Shaping a minibinder against a bacterial GIY-YIG nuclease family protein

The starting design was a 91-residue minibinder that lay against its target, a bacterial GIY-YIG nuclease family protein, with a strand, a loop and a helix. All structures and binding outcomes described here came from prediction rather than measurement.

Target sequence: MVPCSPSVRPVRLDCVHRCCDRVFQVSDKYYVYILRAIGDPDRTYMGLTTDVDRRIAEHNSGSQMHTKRYVPWELLTYVVFSEKRKATDFEKYLKSSSGRAFMKKRLL

Starting binder: VNYSIENYRELEIFHRERGIDVRARAIRYRDDDGDSEYGFSFEFNASREKASEVYNFISDLAPFLFDDDDDDFYFLFLKNFKKSFLKHFFQ

The predicted pose of the binder on its target:
Amino acid sequence: MVPCSPSVRPVRLDCVHRCCDRVFQVSDKYYVYILRAIGDPDRTYMGLTTDVDRRIAEHNSGSQMHTKRYVPWELLTYVVFSEKRKATDFEKYLKSSSGRAFMKKRLL
Amino acid sequence: VNYSIENYRELEIFHRERGIDVRARAIRYRDDDGDSEYGFSFEFNASREKASEVYNFISDLAPFLFDDDDDDFYFLFLKNFKKSFLKHFFQ
Repeated sequence: MVPCSPSVRPVRLDCVHRCCDRVFQVSDKYYVYILRAIGDPDRTYMGLTTDVDRRIAEHNSGSQMHTKRYVPWELLTYVVFSEKRKATDFEKYLKSSSGRAFMKKRLL
Repeated sequence: VNYSIENYRELEIFHRERGIDVRARAIRYRDDDGDSEYGFSFEFNASREKASEVYNFISDLAPFLFDDDDDDFYFLFLKNFKKSFLKHFFQ
């Protein structure tokens, strides 16, 4: 049996497969996240990022106009998608009136 | 034989206060002829007491994973999810 081609060379993109070992596919991660202000539990913030730990640290640094007043923040929840369009569509949904009802029911 | 492998769909749900950390993955294997096969992987990091809440989370969120023209895959995902869910929480 010949090694898998074009999957002989393991790469992240396009899910290349090799017969001798599985090609590891690194999935992109798009986090729709919600923060809760530690000092004001009714205060929440929603965002989208590819690196939730870094983004939380940025919010807590006091450098972000929309969130600096209520520092510190803690992560409450996130939902992760492997496709950016799905994540952006979900974020847009959560900002709608039906999405706010879903958010209160499942995410808050 | 040539295959391409991709993370076709992935959903993760984490909720700190509700104690839920769940991951669902669909992996697509596609050959040179364009035929596709799917593998599914589910991780449930939640206590049995949270089982109904986990089920409701995934059931409510699954539609956001799939486009309207993905109906066959959507039902395959749900079928495999329900099987894994029952096995994990009730076996």

The binder's first strand paired, backbone to backbone, with the target strand containing Tyr78 and Val80. The following loop, binder residues 16 to 18, reached charged side chains and the target's C-terminal end. The binder's helix set Leu61 and Phe64 against a hydrophobic patch formed by target Val79, Phe81, Phe90, Tyr93 and Phe102. Each trial made one swap in the best binder so far, called the reference.

Trial 1 made the swap Arg16→Trp in the loop. The arginine formed a salt bridge with target Glu74, hydrogen-bonded to the Leu75 backbone and rested on Leu76. In prediction, the swap seemed binding-neutral and was not kept. Tryptophan retained only the backbone pairing with Leu76, but a shifted pose added contacts with target Val23, Phe24 and Ser82, which may have compensated.

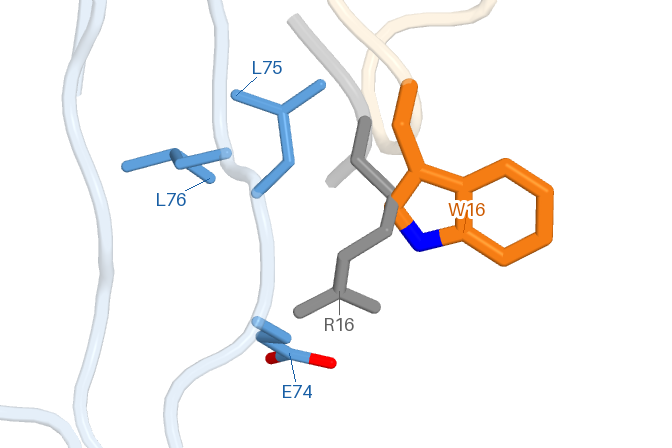
Arg16→Trp beside target Glu74, Leu75 and Leu76, with the old side chain gray, the new one orange and target residues blue. In every panel, a dashed line is a polar contact in that particular model; the text goes by what most predictions agree on, which may be fewer bonds.

Trial 2 replaced the same arginine, the partner of target Glu74, through Arg16→Tyr. Against the reference, its predicted binding was judged worse. The pose shifted, and tyrosine leaned on target Leu75 while keeping the backbone pairing. Both aromatic swaps lost the salt bridge, so that loss alone could not explain their different outcomes.

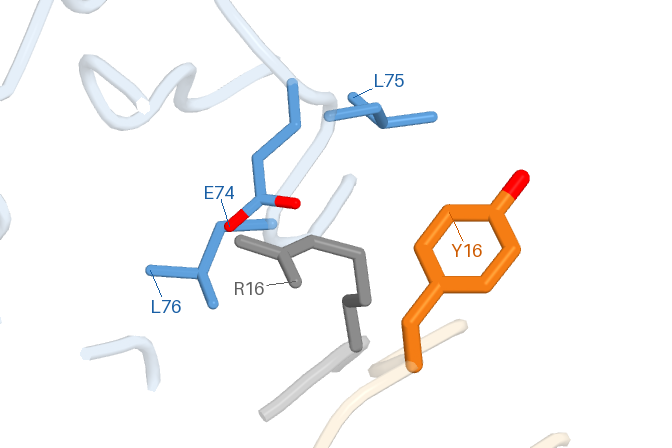
Arg16→Tyr beside target Glu74, Leu75 and Leu76.

Trial 3 was Arg18→Asp. This loop arginine hydrogen-bonded to the backbone of target Lys105 and Leu108 and lay against Arg106. The predicted outcome was a large loss of affinity. The variant could not be placed reliably on the target. Backbone oxygens at a helix end suit a positive hydrogen-bond donor and would probably repel aspartate.

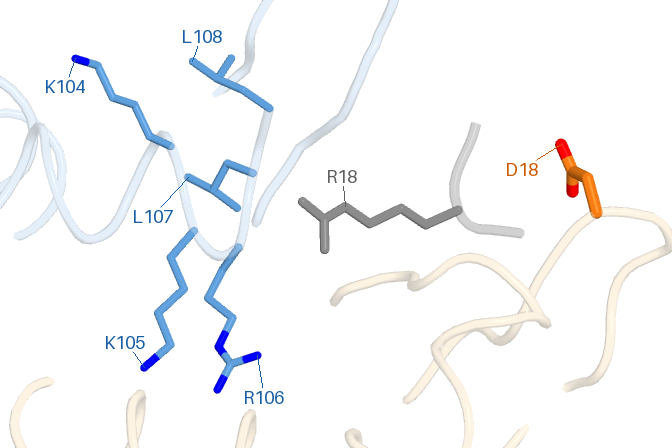
Arg18→Asp, laid onto the earlier design's pose, near target Lys105, Arg106 and Leu108.

Trial 4 turned to the helix with Leu61→Asp, where leucine nestled among target Val79, Phe90 and Phe102. Computationally, this binder bound far less favorably than the reference. No trustworthy arrangement emerged, plausibly because burying a charge among hydrophobic side chains is costly.

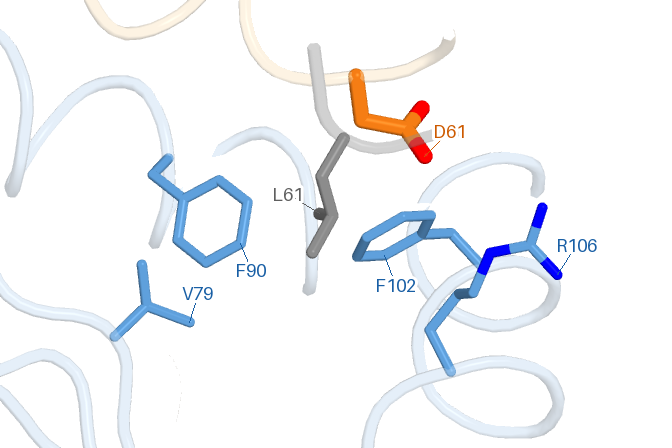
Leu61→Asp with target Val79, Phe90, Phe102 and Arg106.

Trial 5 shortened a loop side chain, Glu17→Asp. The glutamate paired with target Arg36 and touched Leu76, while sitting near the negative Glu74. The swap seemed to help predicted binding, and the variant became the reference. Aspartate kept the salt bridge without the close approach to Glu74, which likely eased repulsion. Binder Glu10 and His15 also gained hydrogen bonds to the target backbone.

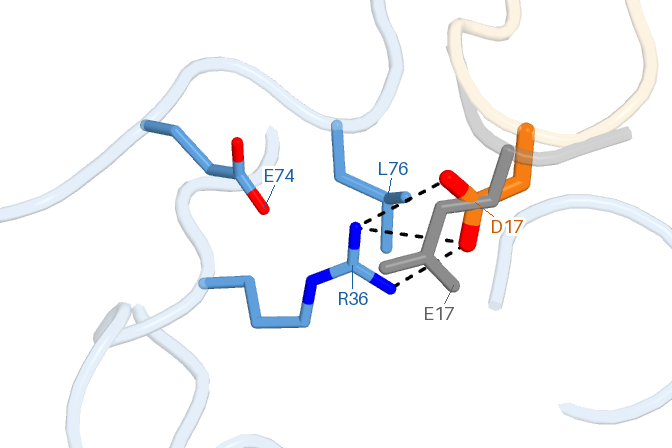
Glu17→Asp with target Arg36, Glu74 and Leu76.

Trial 6, Asp60→Ala, replaced a helix residue that formed a salt bridge with target Arg106. Its modelled binding was judged about equivalent, and the reference stood. Alanine touched target Phe102, and a shift in pose brought binder Tyr8 against target Val23, Phe24 and Ser27. The added packing may have offset the missing charge pair.

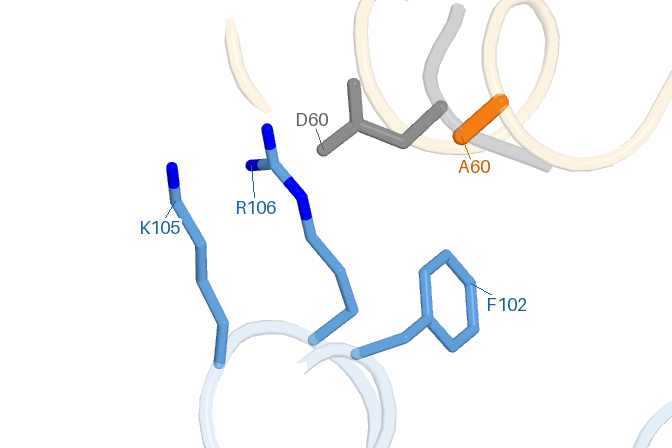
Asp60→Ala with target Phe102, Lys105 and Arg106.

Trial 7 was Arg25→Asn in the second strand, where arginine only grazed target Phe24. The prediction was essentially no change in affinity, and the swap was dropped. Asparagine found no lasting partner. Although the pose moved and a few contacts elsewhere disappeared, the arginine appeared dispensable.

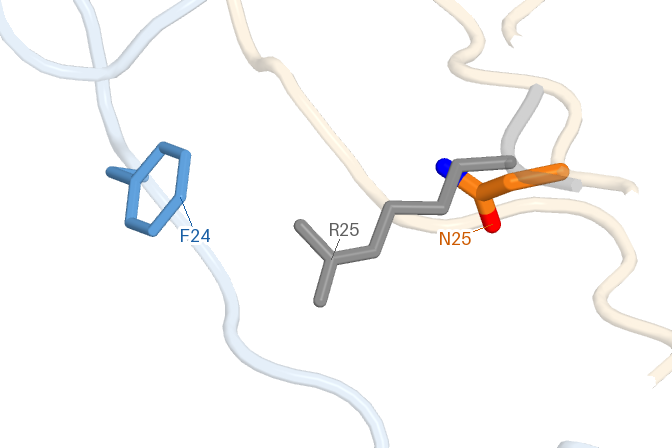
Arg25→Asn near target Phe24.

Trial 8 made Asp21→Phe in the same strand, at a position with no stable target contact. In the computation, this binder bound more favorably and became the reference, carrying Asp17 with it. The ring merely brushed target Tyr78, so the contacts did not explain the gain. Phenylalanine generally suits strands better than aspartate and may have steadied the binder's fold.

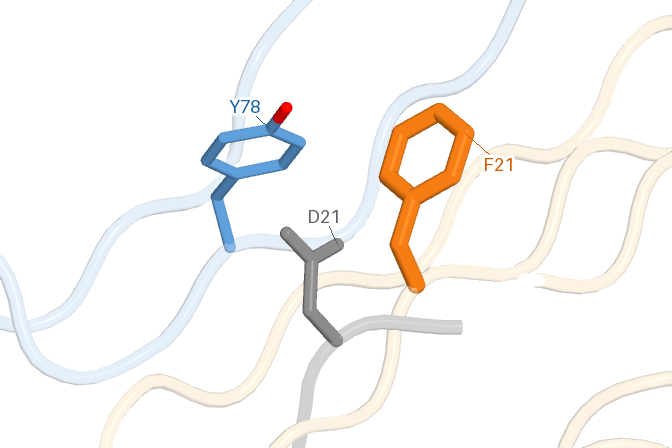
Asp21→Phe near target Tyr78.

Trial 9, Leu61→Gly, removed the side chain that met target Val79, Phe90 and Phe102. The swap seemed to hurt predicted binding. Glycine scarcely reached Phe102, and binder Phe64 lost its contact with target Phe81. The patch was probably left underfilled, and glycine may also have loosened the helix.

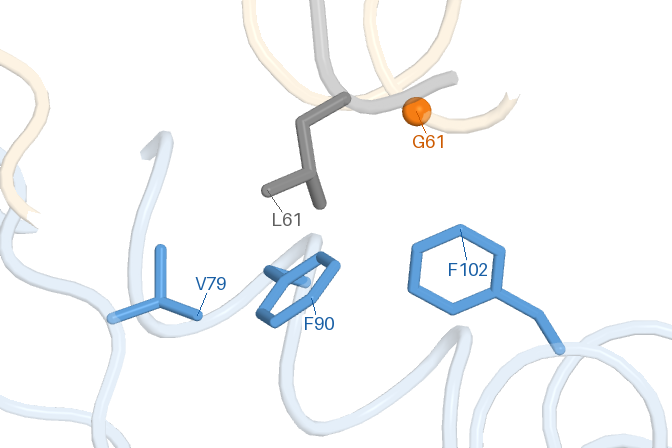
Leu61→Gly with target Val79, Phe90 and Phe102.

Trial 10 was Asp17→Gly. In the current reference, the aspartate paired with target Arg36 and also touched Leu76. The variant's computed binding was judged worse. Glycine kept only a glancing contact with Leu76, and the pose shifted. Together with trial 5, this suggested that the position benefited from a short acid able to reach Arg36, rather than from smallness itself.

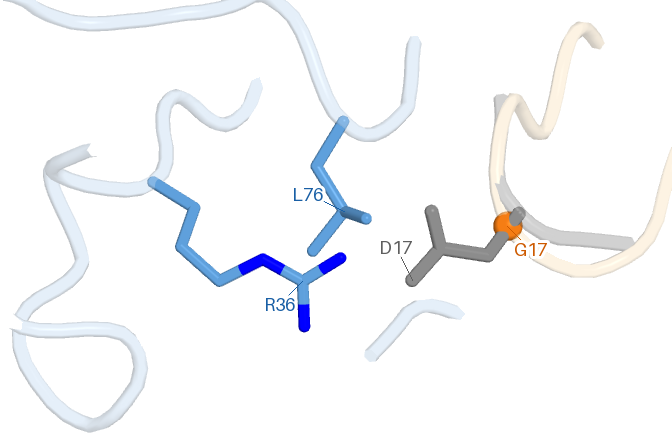
Asp17→Gly with target Arg36 and Leu76.

Trial 11 made Tyr8→Val in the first strand, where tyrosine lightly touched target Phe24 and Ser82. Predicted affinity was about unchanged, so tyrosine stayed. Valine settled against target Val23 and Phe24, while binder Asn7 lost target Phe24 and binder Glu12 lost target Tyr78. The gains and losses may have cancelled.

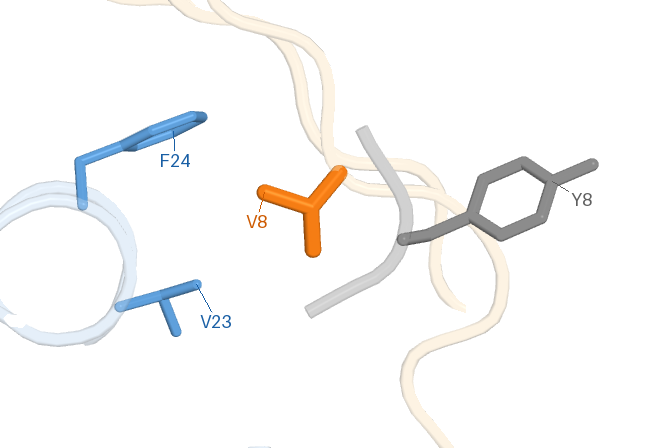
Tyr8→Val with target Val23 and Phe24.

Trial 12, Leu61→Pro, returned to the leucine facing target Val79, Phe90 and Phe102. Computationally, the variant bound less favorably than the reference. Proline held only Phe102, and binder Phe64 again parted from target Phe81. New contacts from binder Leu65 and Asp68 apparently could not make up for the thinner packing and possible distortion of the helix.

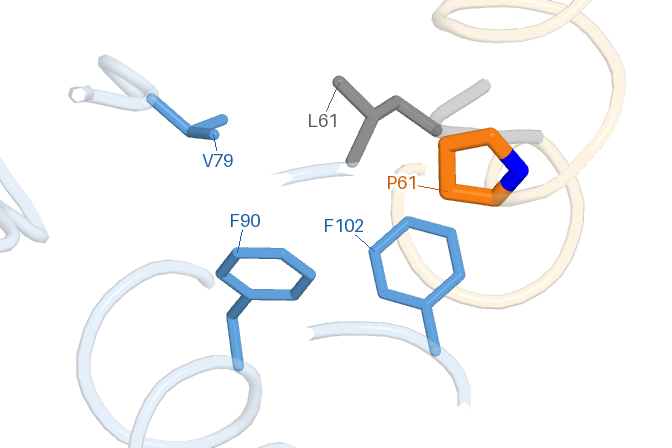
Leu61→Pro with target Val79, Phe90 and Phe102.

Trial 13 was Asp67→Ser in the loop after the helix, where aspartate formed salt bridges with target Arg85 and Lys86. The swap seemed neutral for predicted binding and was set aside. Serine hardly reached Lys86, but neighboring binder Asp68 took up a salt bridge with that lysine. This acid-rich loop seemed able to supply a substitute.

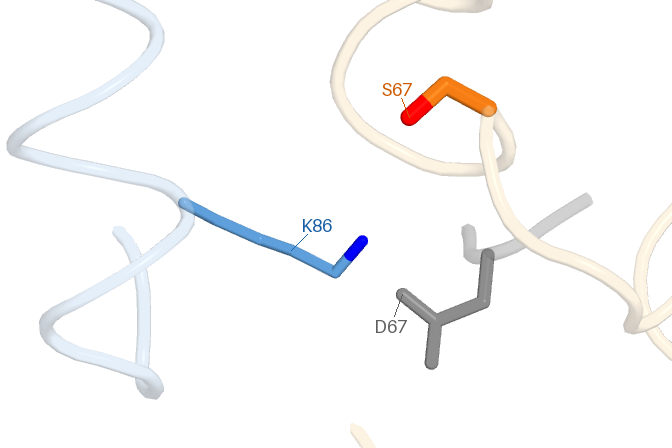
Asp67→Ser near target Lys86, with the old binder laid onto the new pose.

Trial 14, Leu61→Gln, put an uncharged polar side chain where leucine contacted target Val79, Phe90 and Phe102. Its predicted binding was judged far worse. Glutamine still touched both rings but lost Val79, and the pose shifted, with binder Glu10 losing its backbone pairing to target Ser82. An amide probably gave up its bonds to water here with little in return.

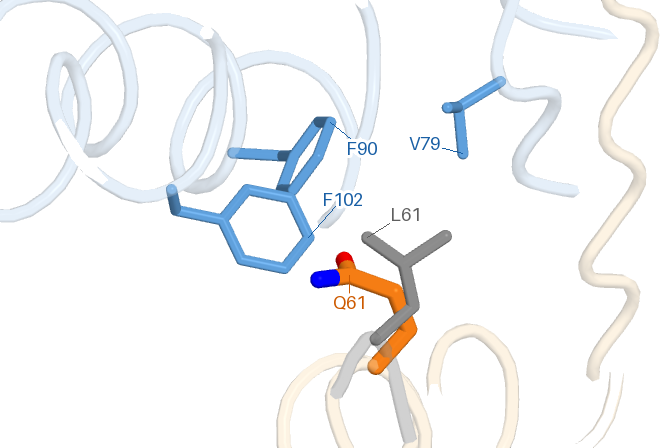
Leu61→Gln with target Val79, Phe90 and Phe102.

Trial 15 made Tyr3→Gln early in the first strand, where tyrosine rested on target Arg9. The expected outcome was no real change in affinity, and the reference was retained. Glutamine made no persistent target contact, suggesting that the tyrosine's packing had contributed little.

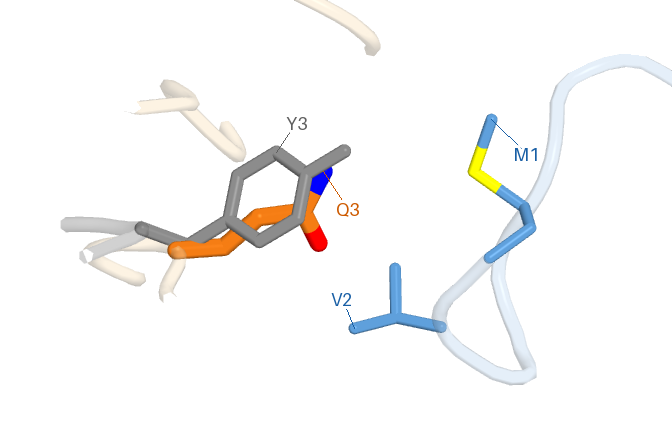
Tyr3→Gln near target Met1 and Val2, with the old binder laid onto the new pose.

Trial 16 was Gly39→Ser in the third strand, where glycine had no regular contact with the target. As modelled, this binder bound more favorably and became the reference. Serine had no steady target partner either. Binder Tyr8 gained packing on target Ser27 and Ser82 while other contacts disappeared, leaving no clear explanation at the interface. Replacing a flexible glycine may have firmed up the strand.

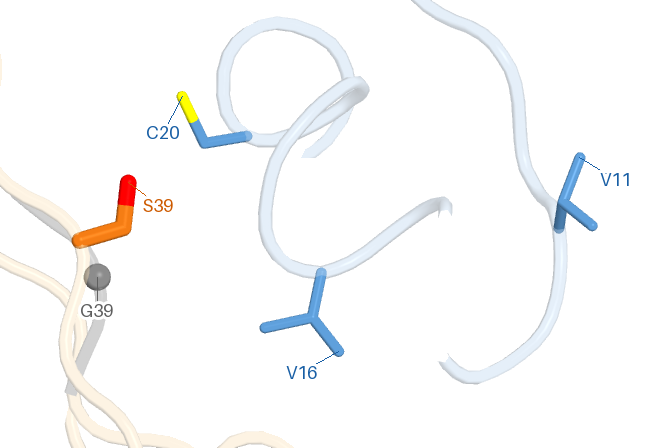
Gly39→Ser with target Val11, Val16 and Cys20.

Trial 17, Asp60→Glu, lengthened the helix acid, which in this reference touched target Phe102 and paired with Arg106. The swap seemed binding-neutral in prediction and was not adopted. Glutamate preserved both interactions, so the site apparently had room for either length.

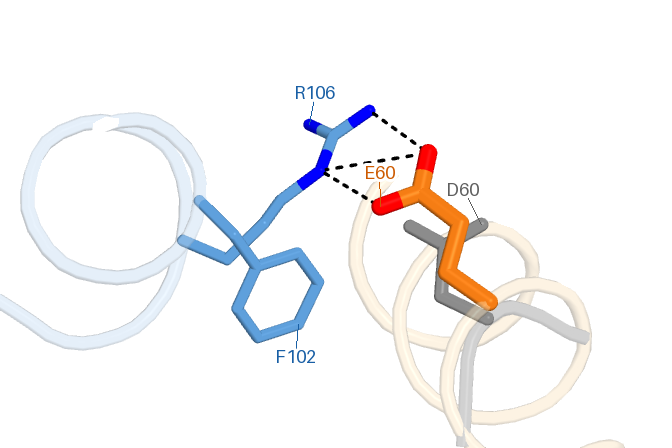
Asp60→Glu with target Phe102 and Arg106.

The best design overall was the one from trial 16, carrying Glu17→Asp, Asp21→Phe and Gly39→Ser. Its predicted binding was far better than that of the starting design, and its interface was modelled with confidence.

Final binder: VNYSIENYRELEIFHRDRGIFVRARAIRYRDDDGDSEYSFSFEFNASREKASEVYNFISDLAPFLFDDDDDDFYFLFLKNFKKSFLKHFFQ

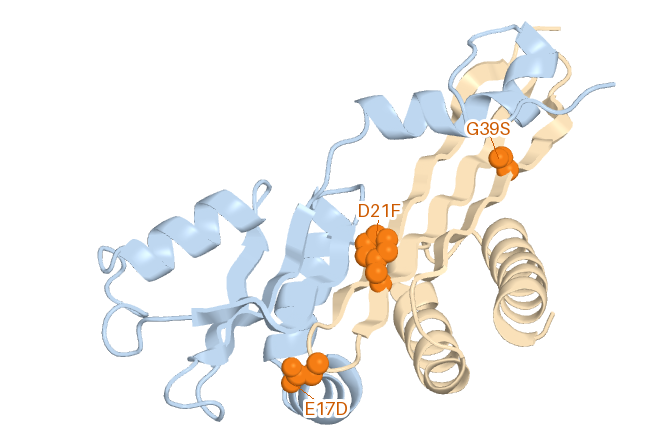
The final complex, with the target pale blue, the binder pale orange and the side chains that differ from the start as orange spheres.

For this target, the predictions favored a paired strand supported by hydrophobic packing and a charged loop. Binder Glu10, Glu12, Phe14 and Arg16 made backbone hydrogen bonds with target Ser82, Val80, Tyr78 and Leu76, respectively, while binder Leu61 and Phe64 covered the aromatic patch. Position 61 called for a bulky, nonpolar, helix-friendly side chain, with leucine outperforming every replacement tried. In the loop, the preferred residues were a short acid at 17, facing target Arg36 but clear of Glu74, and an arginine at 18, donating hydrogen bonds to the target's C-terminal backbone. Phenylalanine at binder position 21 and serine at 39 were also favored, perhaps through the fold, whereas positions 3, 8, 25, 60 and 67 tolerated the swaps tried.

The predictions argued most strongly against aspartate at binder position 18 and aspartate or glutamine at 61. They also disfavored glycine or proline at 61, glycine at 17 and tyrosine at 16, although tryptophan was tolerated at that last position.